A binder at this site has to cover aromatic and aliphatic side chains spread over neighboring helices while accommodating the glutamates and backbone groups beside them. Burying nonpolar surface is generally favorable, but polar groups that lose their water need new partners.

The target is a dodecin domain-containing protein from Echinostoma caproni, possibly a single domain of it: MSSVPGCRIQWDVTVEGIKSRTDVLIDKARSVYDSIAALTNPSWDEVARKLALFEADYGTERNAIDFTQHVSPDKELRQASCNAARKFSDVEVELE

The starting binder is a nanobody: QVQLVETGGGLVQAGGSLRLSCAASGNISRIRIMGWFRQAPGKQRELVAAIVNRRVPAYADSVKGRFTISRDNTKGSVYLQMNSLKPEDTAVYYCAATTRGPFSTEFDYWGRGTQVTVSS

Predicted structure:
Amino acid sequence: MSSVPGCRIQWDVTVEGIKSRTDVLIDKARSVYDSIAALTNPSWDEVARKLALFEADYGTERNAIDFTQHVSPDKELRQASCNAARKFSDVEVELE
Amino acid sequence: QVQLVETGGGLVQAGGSLRLSCAASGNISRIRIMGWFRQAPGKQRELVAAIVNRRVPAYADSVKGRFTISRDNTKGSVYLQMNSLKPEDTAVYYCAATTRGPFSTEFDYWGRGTQVTVSS
């Protein structure tokens, strides 16, 4: 994989990378909610801290992964990103 | 596109109880956290209680053990049972919701508020 400014390859993004980053992010998201659900009679400060520690990273990473489906000239990368977006939507419903 | 409407406020003597209700309407499927905030005159608005992921209640330390938040998931209503009320609980109480994602604690929808006054 090469990185050349102004071409369809933007940085070292691969189908395997998209899948791996997606799975890691989903596992982390579930872990955050599992840790909240395990708390006994929590204070809001406890819950908010757990959510806030992850919020920026989740939003940034999810958006980066999602954005590939809209901008990449590579069809396989677009499909992997689209599949990831569906996984994110499914897990977000699961975490309701 | 979410509307929140509070009811149940009023005047009560110290030691008494009140139950606040919040009806949510509109695109309520996007709501992740619902909660209650309060603002006393001259003070900053503060969170009182929130219900996370439709099932995990969490409280400010000042109300823990006295207040209970609950949710009717079929109707999208949220309730705040306030027991053992103190004059310090006097405030406008606001229902609020987050819709920006499963990890956001930024409450972006607010009701108009309901006055709770606790007399000594």
């Amino acid at each position: 994989m090469s990185s050349v400014p102004g071409c369809r390859i933007q940085w070292d993004v691969t189908v395997e990378g998209i899948k791996s980053r997606t799975d890691v992010l989903i596992d982390k998201a579930r872990s955050v909610y599992d840790s909240i659900a395990a708390l006994t009679n929590p204070s809001w400060d406890e819950v908010a801290r757990k959510l806030a520690l992850f919020e920026a990273d989740y939003g940034t990473e999810r958006n980066a992964i999602d954005f590939t489906q809209h901008v990449s000239p590579d069809k396989e990368l677009r499909q992997a990103s689209c599949n990831a977006a569906r996984k994110f939507s499914d897990v977000e419903v699961e975490l309701e | 596109q979410v509307q929140l409407v509070e009811t149940g406020g009023g005047l009560v003597q110290a030691g008494g109880s009140l139950r606040l209700s919040c009806a949510a309407s509109g695109n309520i499927s996007r709501i992740r956290i619902m909660g209650w905030f309060r603002q006393a005159p001259g003070k900053q608005r503060e969170l009182v209680a929130a219900i996370v992921n439709r099932r995990v209640p969490a409280y400010a330390d000042s109300v823990k053990g006295r207040f209970t938040i609950s949710r009717d998931n079929t109707k999208g209503s949220v309730y705040l049972q306030m027991n053992s009320l103190k004059p310090e609980d006097t405030a406008v109480y606001y229902c609020a919701a987050t819709t920006r994602g499963p990890f956001s604690t930024e409450f972006d929808y607010w009701g108009r508020g309901t006055q709770v006054t606790v007399s000594s």

Nothing here is measured: structures and outcomes alike are computed predictions. Numbering is sequential along each chain, not by an antibody scheme. Each variant is built on the best design so far, the working design, and its substitutions carry forward only if it ranks higher.

## Y59I and T105K

Binder Y59, in CDR2, makes backbone-to-backbone hydrogen bonds with target P42 and W44. Binder T105, in CDR3, rests against target W44, A48 and L51. What is the expected effect of Y59I with T105K?

Binding is predicted to be greatly impaired, and no reliable pose emerges. Lysine probably brings a charge into a nonpolar patch, although its effect cannot be separated from the isoleucine's.

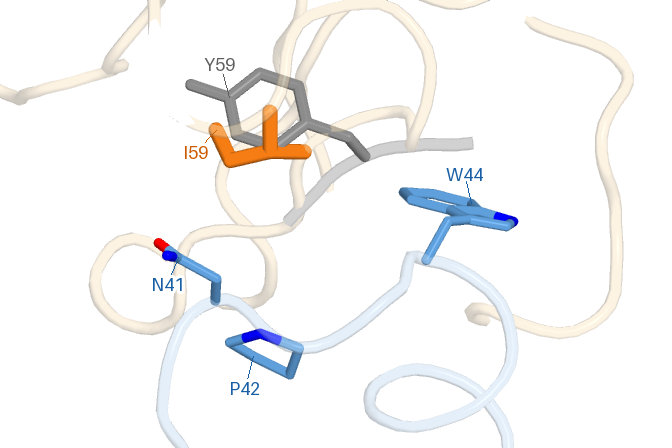
Y59I, with the old side chain in gray, the new one in orange, and target N41, P42 and W44 in blue. Each close-up shows one of several predicted models, with close polar atoms joined by dashes; some don't hold up in repeat predictions, and the text doesn't count them.

## P102S and T105N

In CDR3, binder P102 touches target E92 and hydrogen-bonds through its backbone to target Y33. Binder T105 meets target W44, A48 and L51. Is P102S with T105N deleterious to binding?

Yes, severely so in the prediction, which cannot place the binder with confidence. Both substitutions add polarity, and serine also frees a backbone that proline restrains, so either could unsettle the loop.

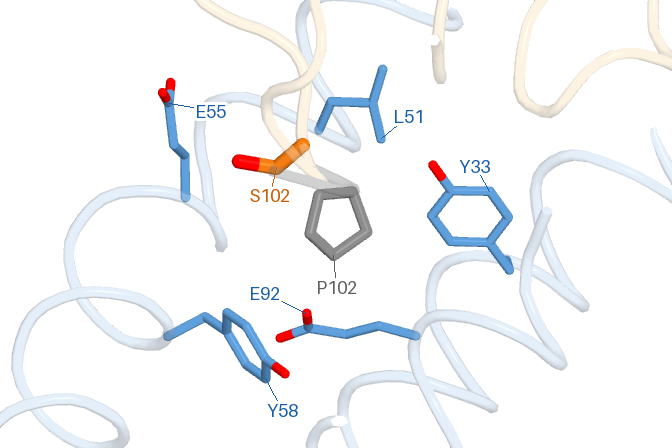
P102S, overlaid on the working design's pose, with target Y33, L51 and E92.

## P102L and T105V

Binder P102 adjoins target Y33 and E92, and binder T105 adjoins target W44, A48 and L51. Could P102L with T105V weaken the interaction?

That is unlikely; predicted binding stays similar, and the working design is unchanged. Leucine keeps proline's contacts and adds packing against target Y33, Y58 and L95, while binder F103 gains target L51. Valine has the same neighbors as threonine, suggesting that compact shape matters more at 105 than the hydroxyl does.

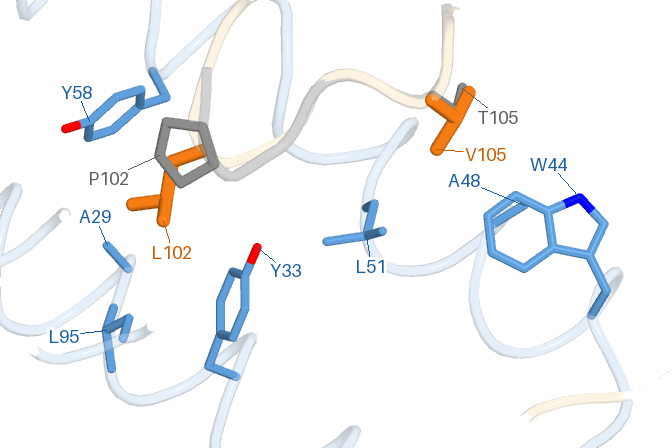
P102L and T105V among target Y33, W44, A48, L51, Y58 and L95.

## R54Y and F103W

Binder R54, in CDR2, grazes target E96. Binder F103, in CDR3, nestles among target A29, V32, Y33, F54, E55 and Y58. Does the R54Y and F103W variant hold onto the target as well as before?

No, it is predicted to hold on far less well, with no dependable pose. Tryptophan may be too large for the pocket around phenylalanine, though R54Y could contribute.

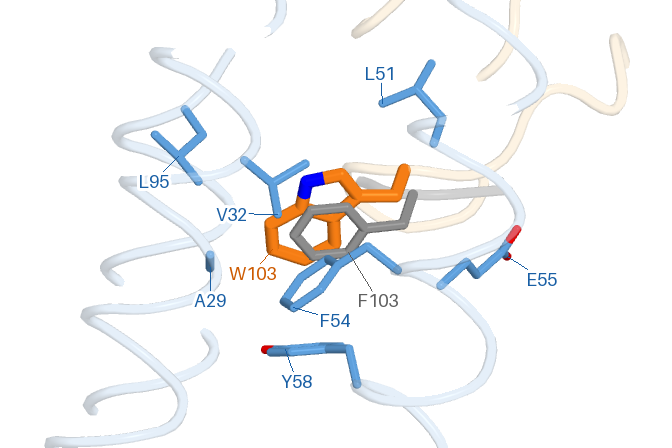
F103W with target A29, V32, F54, E55 and Y58.

## R32K and A58R

Binder R32, in CDR1, forms a salt bridge with target E96 and a hydrogen bond to the backbone of target E92. Binder A58, in CDR2, fits against target P42, W44 and V47. How should R32K with A58R compare with the working design?

Expected binding is much poorer, and the pose is uncertain. A long, charged arginine probably fits badly in alanine's nonpolar niche, and lysine may not reproduce the hydrogen bonding at 32.

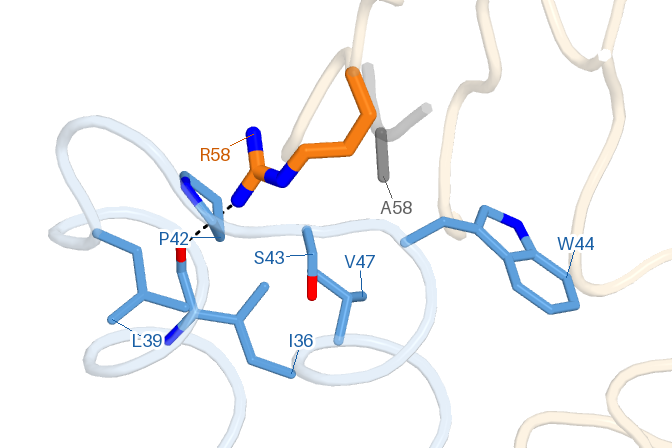
A58R with target I36, P42, W44 and V47.

## Y59W and T105R

Binder Y59 pairs with the target backbone at P42 and W44, while binder T105 contacts target W44, A48 and L51. Is Y59W with T105R harmful to binding?

Yes, the predicted harm is large, and no trustworthy contacts remain to inspect. Position 105 again receives a long cation, consistent with a patch that disfavors bulk or charge, but again position 59 changes too.

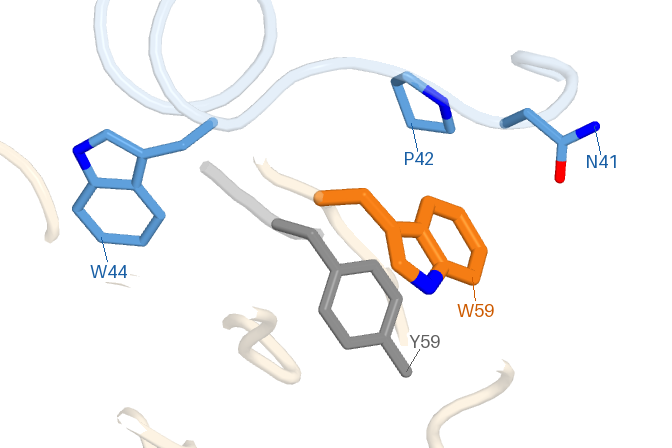
Y59W beside target N41, P42 and W44.

## F103G and F107W

Binder F103 fills the pocket that includes target V32, Y33 and F54. Binder F107, also in CDR3, leans on target W44. Could F103G with F107W weaken the interaction?

Yes, it is expected to weaken it greatly, leaving no convincing pose. Glycine would empty the pocket, and a larger ring at a different spot is unlikely to compensate.

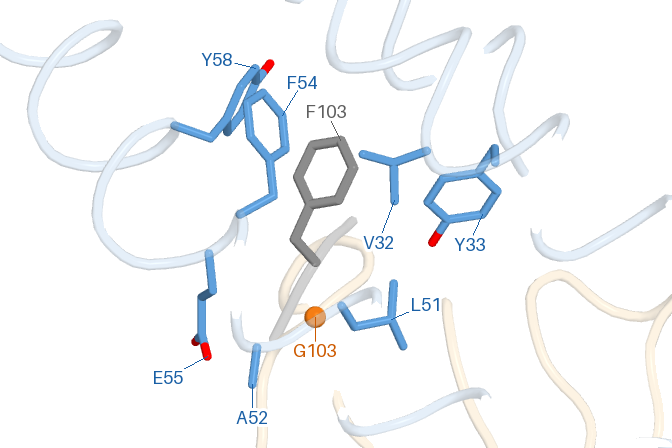
F103G, overlaid on the working design's pose, with target V32, Y33, F54 and Y58.

## S29T and P57T

Binder S29, in CDR1, brushes target E96, and binder P57, in CDR2, just reaches target P42. Does the S29T and P57T variant keep its grip?

No, its predicted grip is weaker, and the pose changes. Binder T29 has no stable contact, while binder T57 skims target I36 and A37. Such marginal contacts do not explain the loss, although proline may help shape CDR2.

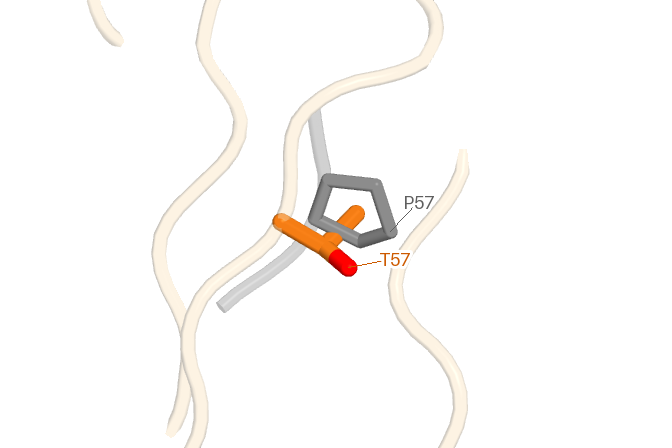
P57T, with the earlier binder overlaid on the new pose and no target residue near enough to draw.

## I33H and P102Y

Binder I33, in CDR1, lightly touches target W44 and L51. Binder P102 contacts target Y33 and E92. What outcome is expected from I33H with P102Y?

Predicted binding is impaired. Histidine lies against target L51, and tyrosine keeps proline's contacts while adding target L95 and a hydrogen bond to the target's E92 backbone. However, binder R32 loses its own bond there, and binder A58 and K64 lose some packing. The bulkier residues may gain contacts at the expense of existing ones.

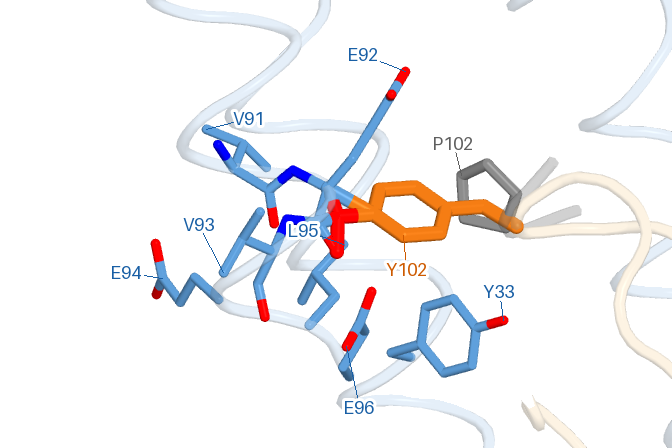
P102Y with target Y33, E92 and L95.

## V52I and Y59R

Binder V52, in CDR2, sits loosely beside target Y33, W44 and V47. Binder Y59 bonds to the target backbone at P42 and W44. Is V52I with Y59R deleterious?

Yes, it is predicted to be. Isoleucine packs against target W44 and V47, but binder R59 loses the P42 bond, and the binder's framework residue K64 lets go of target N41 and S43. Loosening along this target loop probably outweighs the added packing.

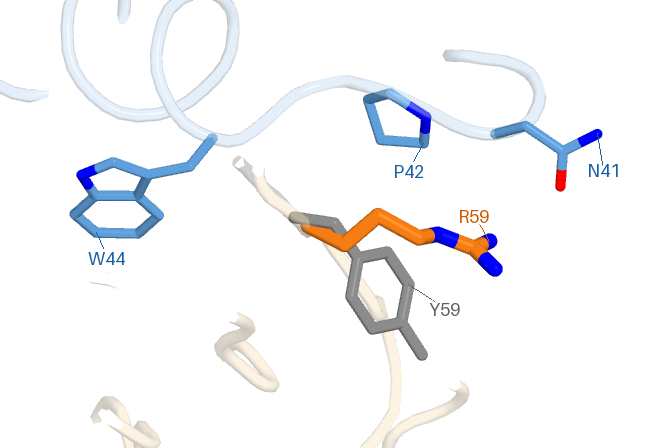
Y59R beside target N41, P42 and W44.

## R54E and P57V

Binder R54 and P57 make glancing contact with target E96 and P42, respectively. Could R54E with P57V weaken the interaction?

Yes, the computed weakening is large, and the binder has no reliable placement. Glutamate may repel target E96, and removing proline may again disturb CDR2.

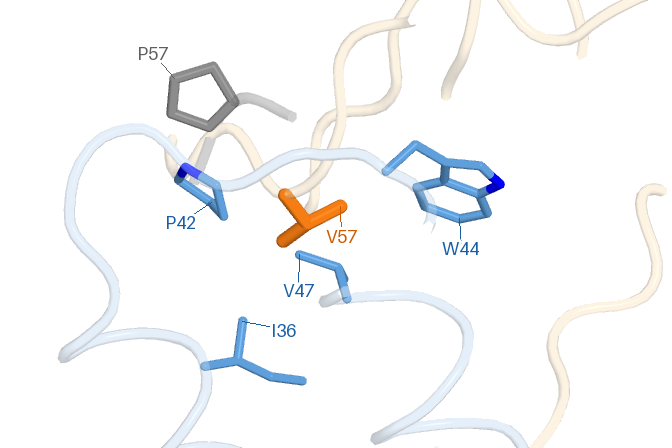
P57V, overlaid on the working design's pose, with target I36, P42, W44 and V47.

## R55F and F103N

Binder R55, in CDR2, grazes target E96, while binder F103 lies among target residues including Y33, F54 and Y58. Does the R55F and F103N variant hold on as well as the working design?

No, its modelled hold is far weaker, with no credible pose. Small, polar asparagine is probably a poor replacement for a ring in this largely hydrophobic pocket.

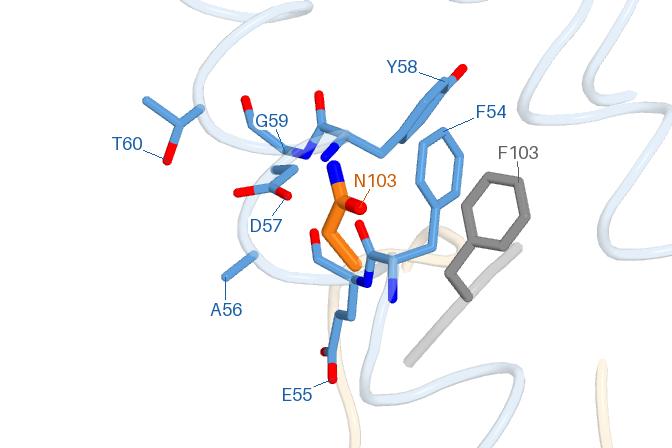
F103N, overlaid on the working design's pose, with target F54, E55 and Y58.

## R55F and S104G

Binder R55 only brushes target E96, and binder S104, in CDR3, only brushes target E55. How is R55F with S104G expected to fare?

Binding is predicted to be impaired. Glycine remains marginal, while phenylalanine reaches target Y33, I36, A37 and V47. It may displace binder N53, which loses target Y33 and a hydrogen bond to target L95. The loss is milder than in the preceding variant, which points toward F103N as a major problem there.

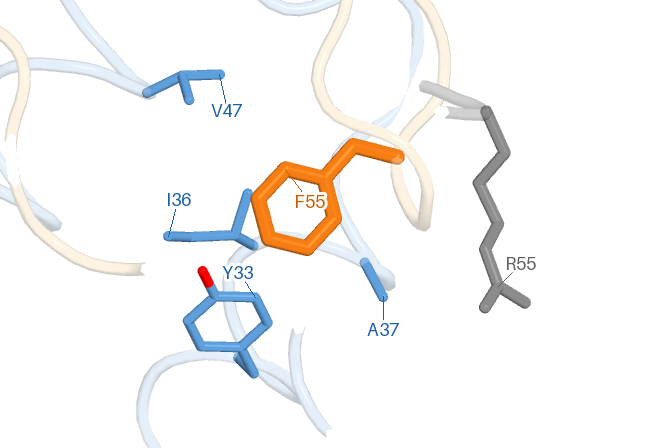
R55F, with the earlier binder overlaid on the new pose, near target Y33, I36, A37 and V47.

## N53F and Y59H

Binder N53, in CDR2, touches target Y33 and E96 and hydrogen-bonds to the target backbone at L95 and E96. Binder Y59 pairs with target P42 and W44. Is N53F with Y59H deleterious?

No, it is predicted to be advantageous, and both substitutions enter the working design. Phenylalanine packs against target Y33, I36 and L51, and histidine preserves the backbone pairing. The nonpolar burial plausibly outweighs the hydrogen bonds lost at binder positions 53 and 102, though neither substitution is tested alone.

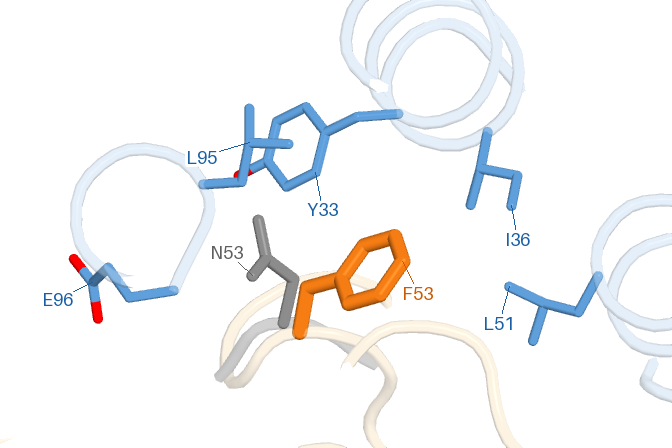
N53F among target Y33, I36, L51, L95 and E96.

## F53H and F107L

Binder F53 now covers target Y33, I36 and L51, and binder F107 rests on target W44. Could F53H with F107L weaken the interaction?

Yes, weaker binding is predicted, in a different pose. Histidine contacts target E96 instead, and leucine finds no lasting partner. Losing hydrophobic contact at both positions is a likely cause.

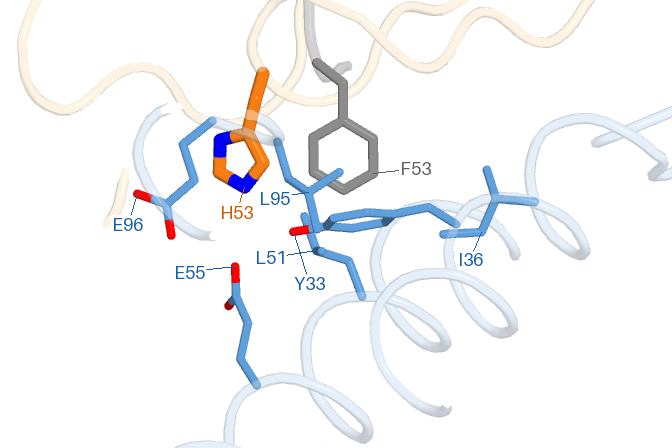
F53H with target Y33, I36, L51 and E96.

## R32Y and F53S

Binder R32 hydrogen-bonds to the backbone of target E92, and binder F53 lies against target Y33, I36 and L51. Does the R32Y and F53S variant still hold onto the target as well?

Yes, and far better in the prediction, so it becomes the working design. Tyrosine keeps the hydrogen bond and packs along target E92, L95 and E96. Serine touches target Y33 and restores the backbone bonds that asparagine made, while binder P102 regains its bond to target Y33. Together the substitutions seem to supply packing without sacrificing hydrogen bonds.

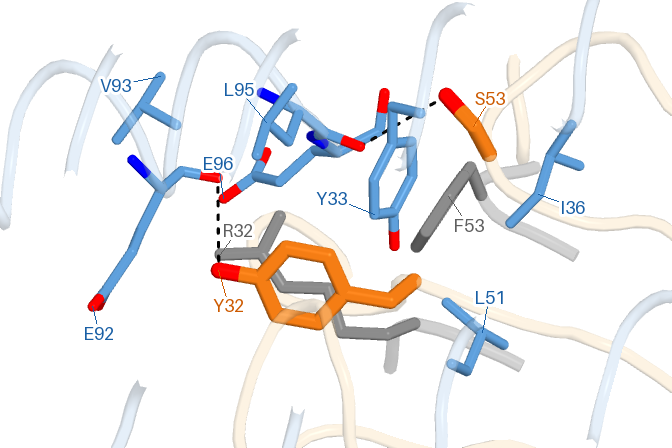
R32Y and F53S with target Y33, E92, L95 and E96.

## F103N and F107Y

Binder F103 occupies the pocket bordered by target Y33, F54 and Y58, and binder F107 touches target W44. What is the expected result of F103N with F107Y?

Predicted binding is severely impaired, with no dependable pose. F103N fares this badly with different companion substitutions, strengthening the inference that the pocket needs its phenyl ring.

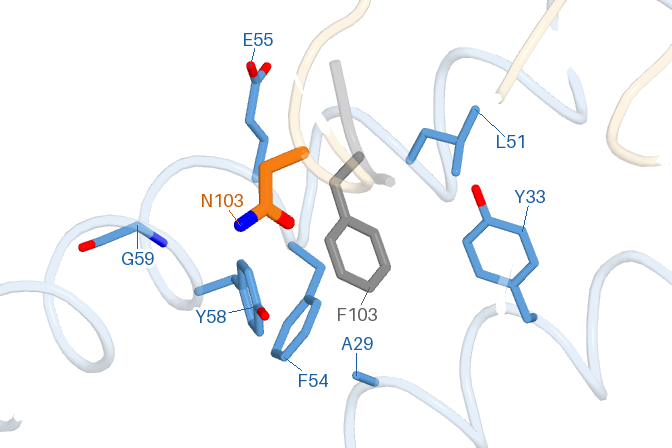
F103N, overlaid on the working design's pose, with target A29, Y33, F54 and Y58.

## Y32K and A50W

Binder Y32 lies along target E92, L95 and E96, bonding to the E92 backbone. Binder A50, in CDR2, abuts target W44. Is Y32K with A50W detrimental?

Yes, heavily so by prediction, and the binder cannot be placed reliably. Tryptophan probably crowds target W44, while lysine gives up tyrosine's flat packing surface.

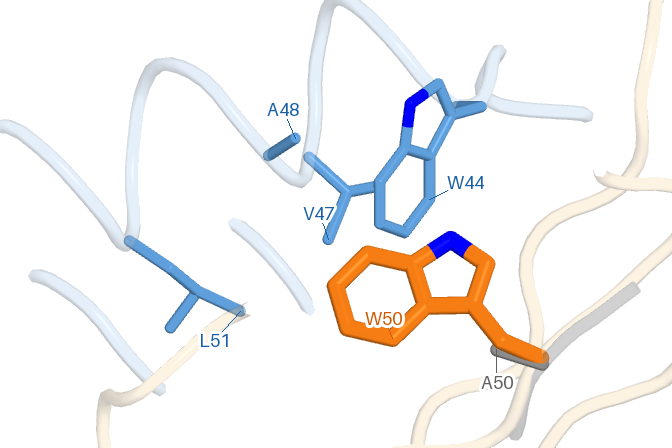
A50W with target W44, V47, A48 and L51.

## I28T and V56I

Binder I28, in CDR1, has no consistent target contact. Binder V56, in CDR2, touches target I36 and A37. Could I28T with V56I weaken the interaction?

That is unlikely; the pair is predicted to strengthen it, and both are kept. Threonine makes no steady contact, isoleucine keeps valine's partners, and binder R30 loses a salt bridge to target E96. These contacts do not explain the gain, though isoleucine may cover its nonpolar patch more fully.

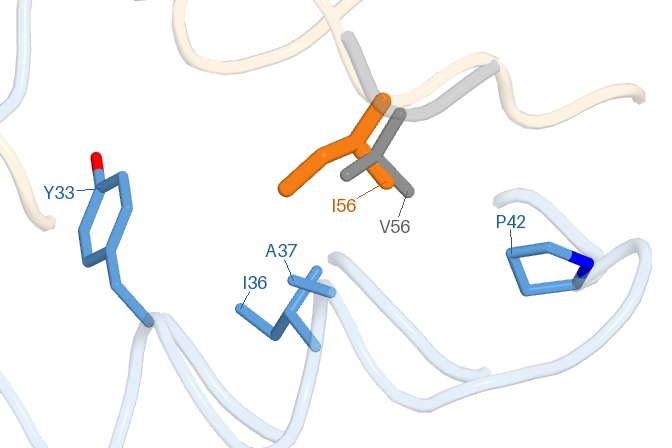
V56I with target Y33, I36, A37 and P42.

## What the predictions favor

The best design overall carries I28T, R32Y, N53S, V56I and Y59H, ranks far above the start, and has a confidently predicted interface: QVQLVETGGGLVQAGGSLRLSCAASGNTSRIYIMGWFRQAPGKQRELVAAIVSRRIPAHADSVKGRFTISRDNTKGSVYLQMNSLKPEDTAVYYCAATTRGPFSTEFDYWGRGTQVTVSS

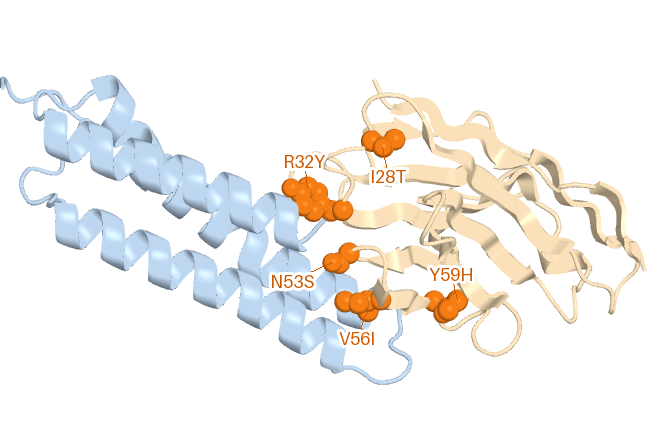
The final complex, with the target in pale blue, the binder in pale orange, and side chains that differ from the start as orange spheres.

The predictions favor a closely fitted hydrophobic center. Phenylalanine suits binder position 103, in the pocket around target Y33, F54 and Y58. Around target W44, they favor alanine at binder positions 50 and 58, compact threonine or valine at 105, and phenylalanine at 107. An aliphatic residue at binder position 56 covers target I36 and A37.

At the edges, they favor hydrogen bonds to the target backbone. Binder Y32 and a small, polar S53 together engage target E92, L95 and E96, while binder K64 and the backbone of binder H59 hold the target from N41 to W44.

Because every substitution comes paired, the cautions are inferences. The predictions argue against replacing binder F103 or P57, putting long or charged side chains at 58 or 105, adding bulk at 50, or placing an acid at 54 beside target E96.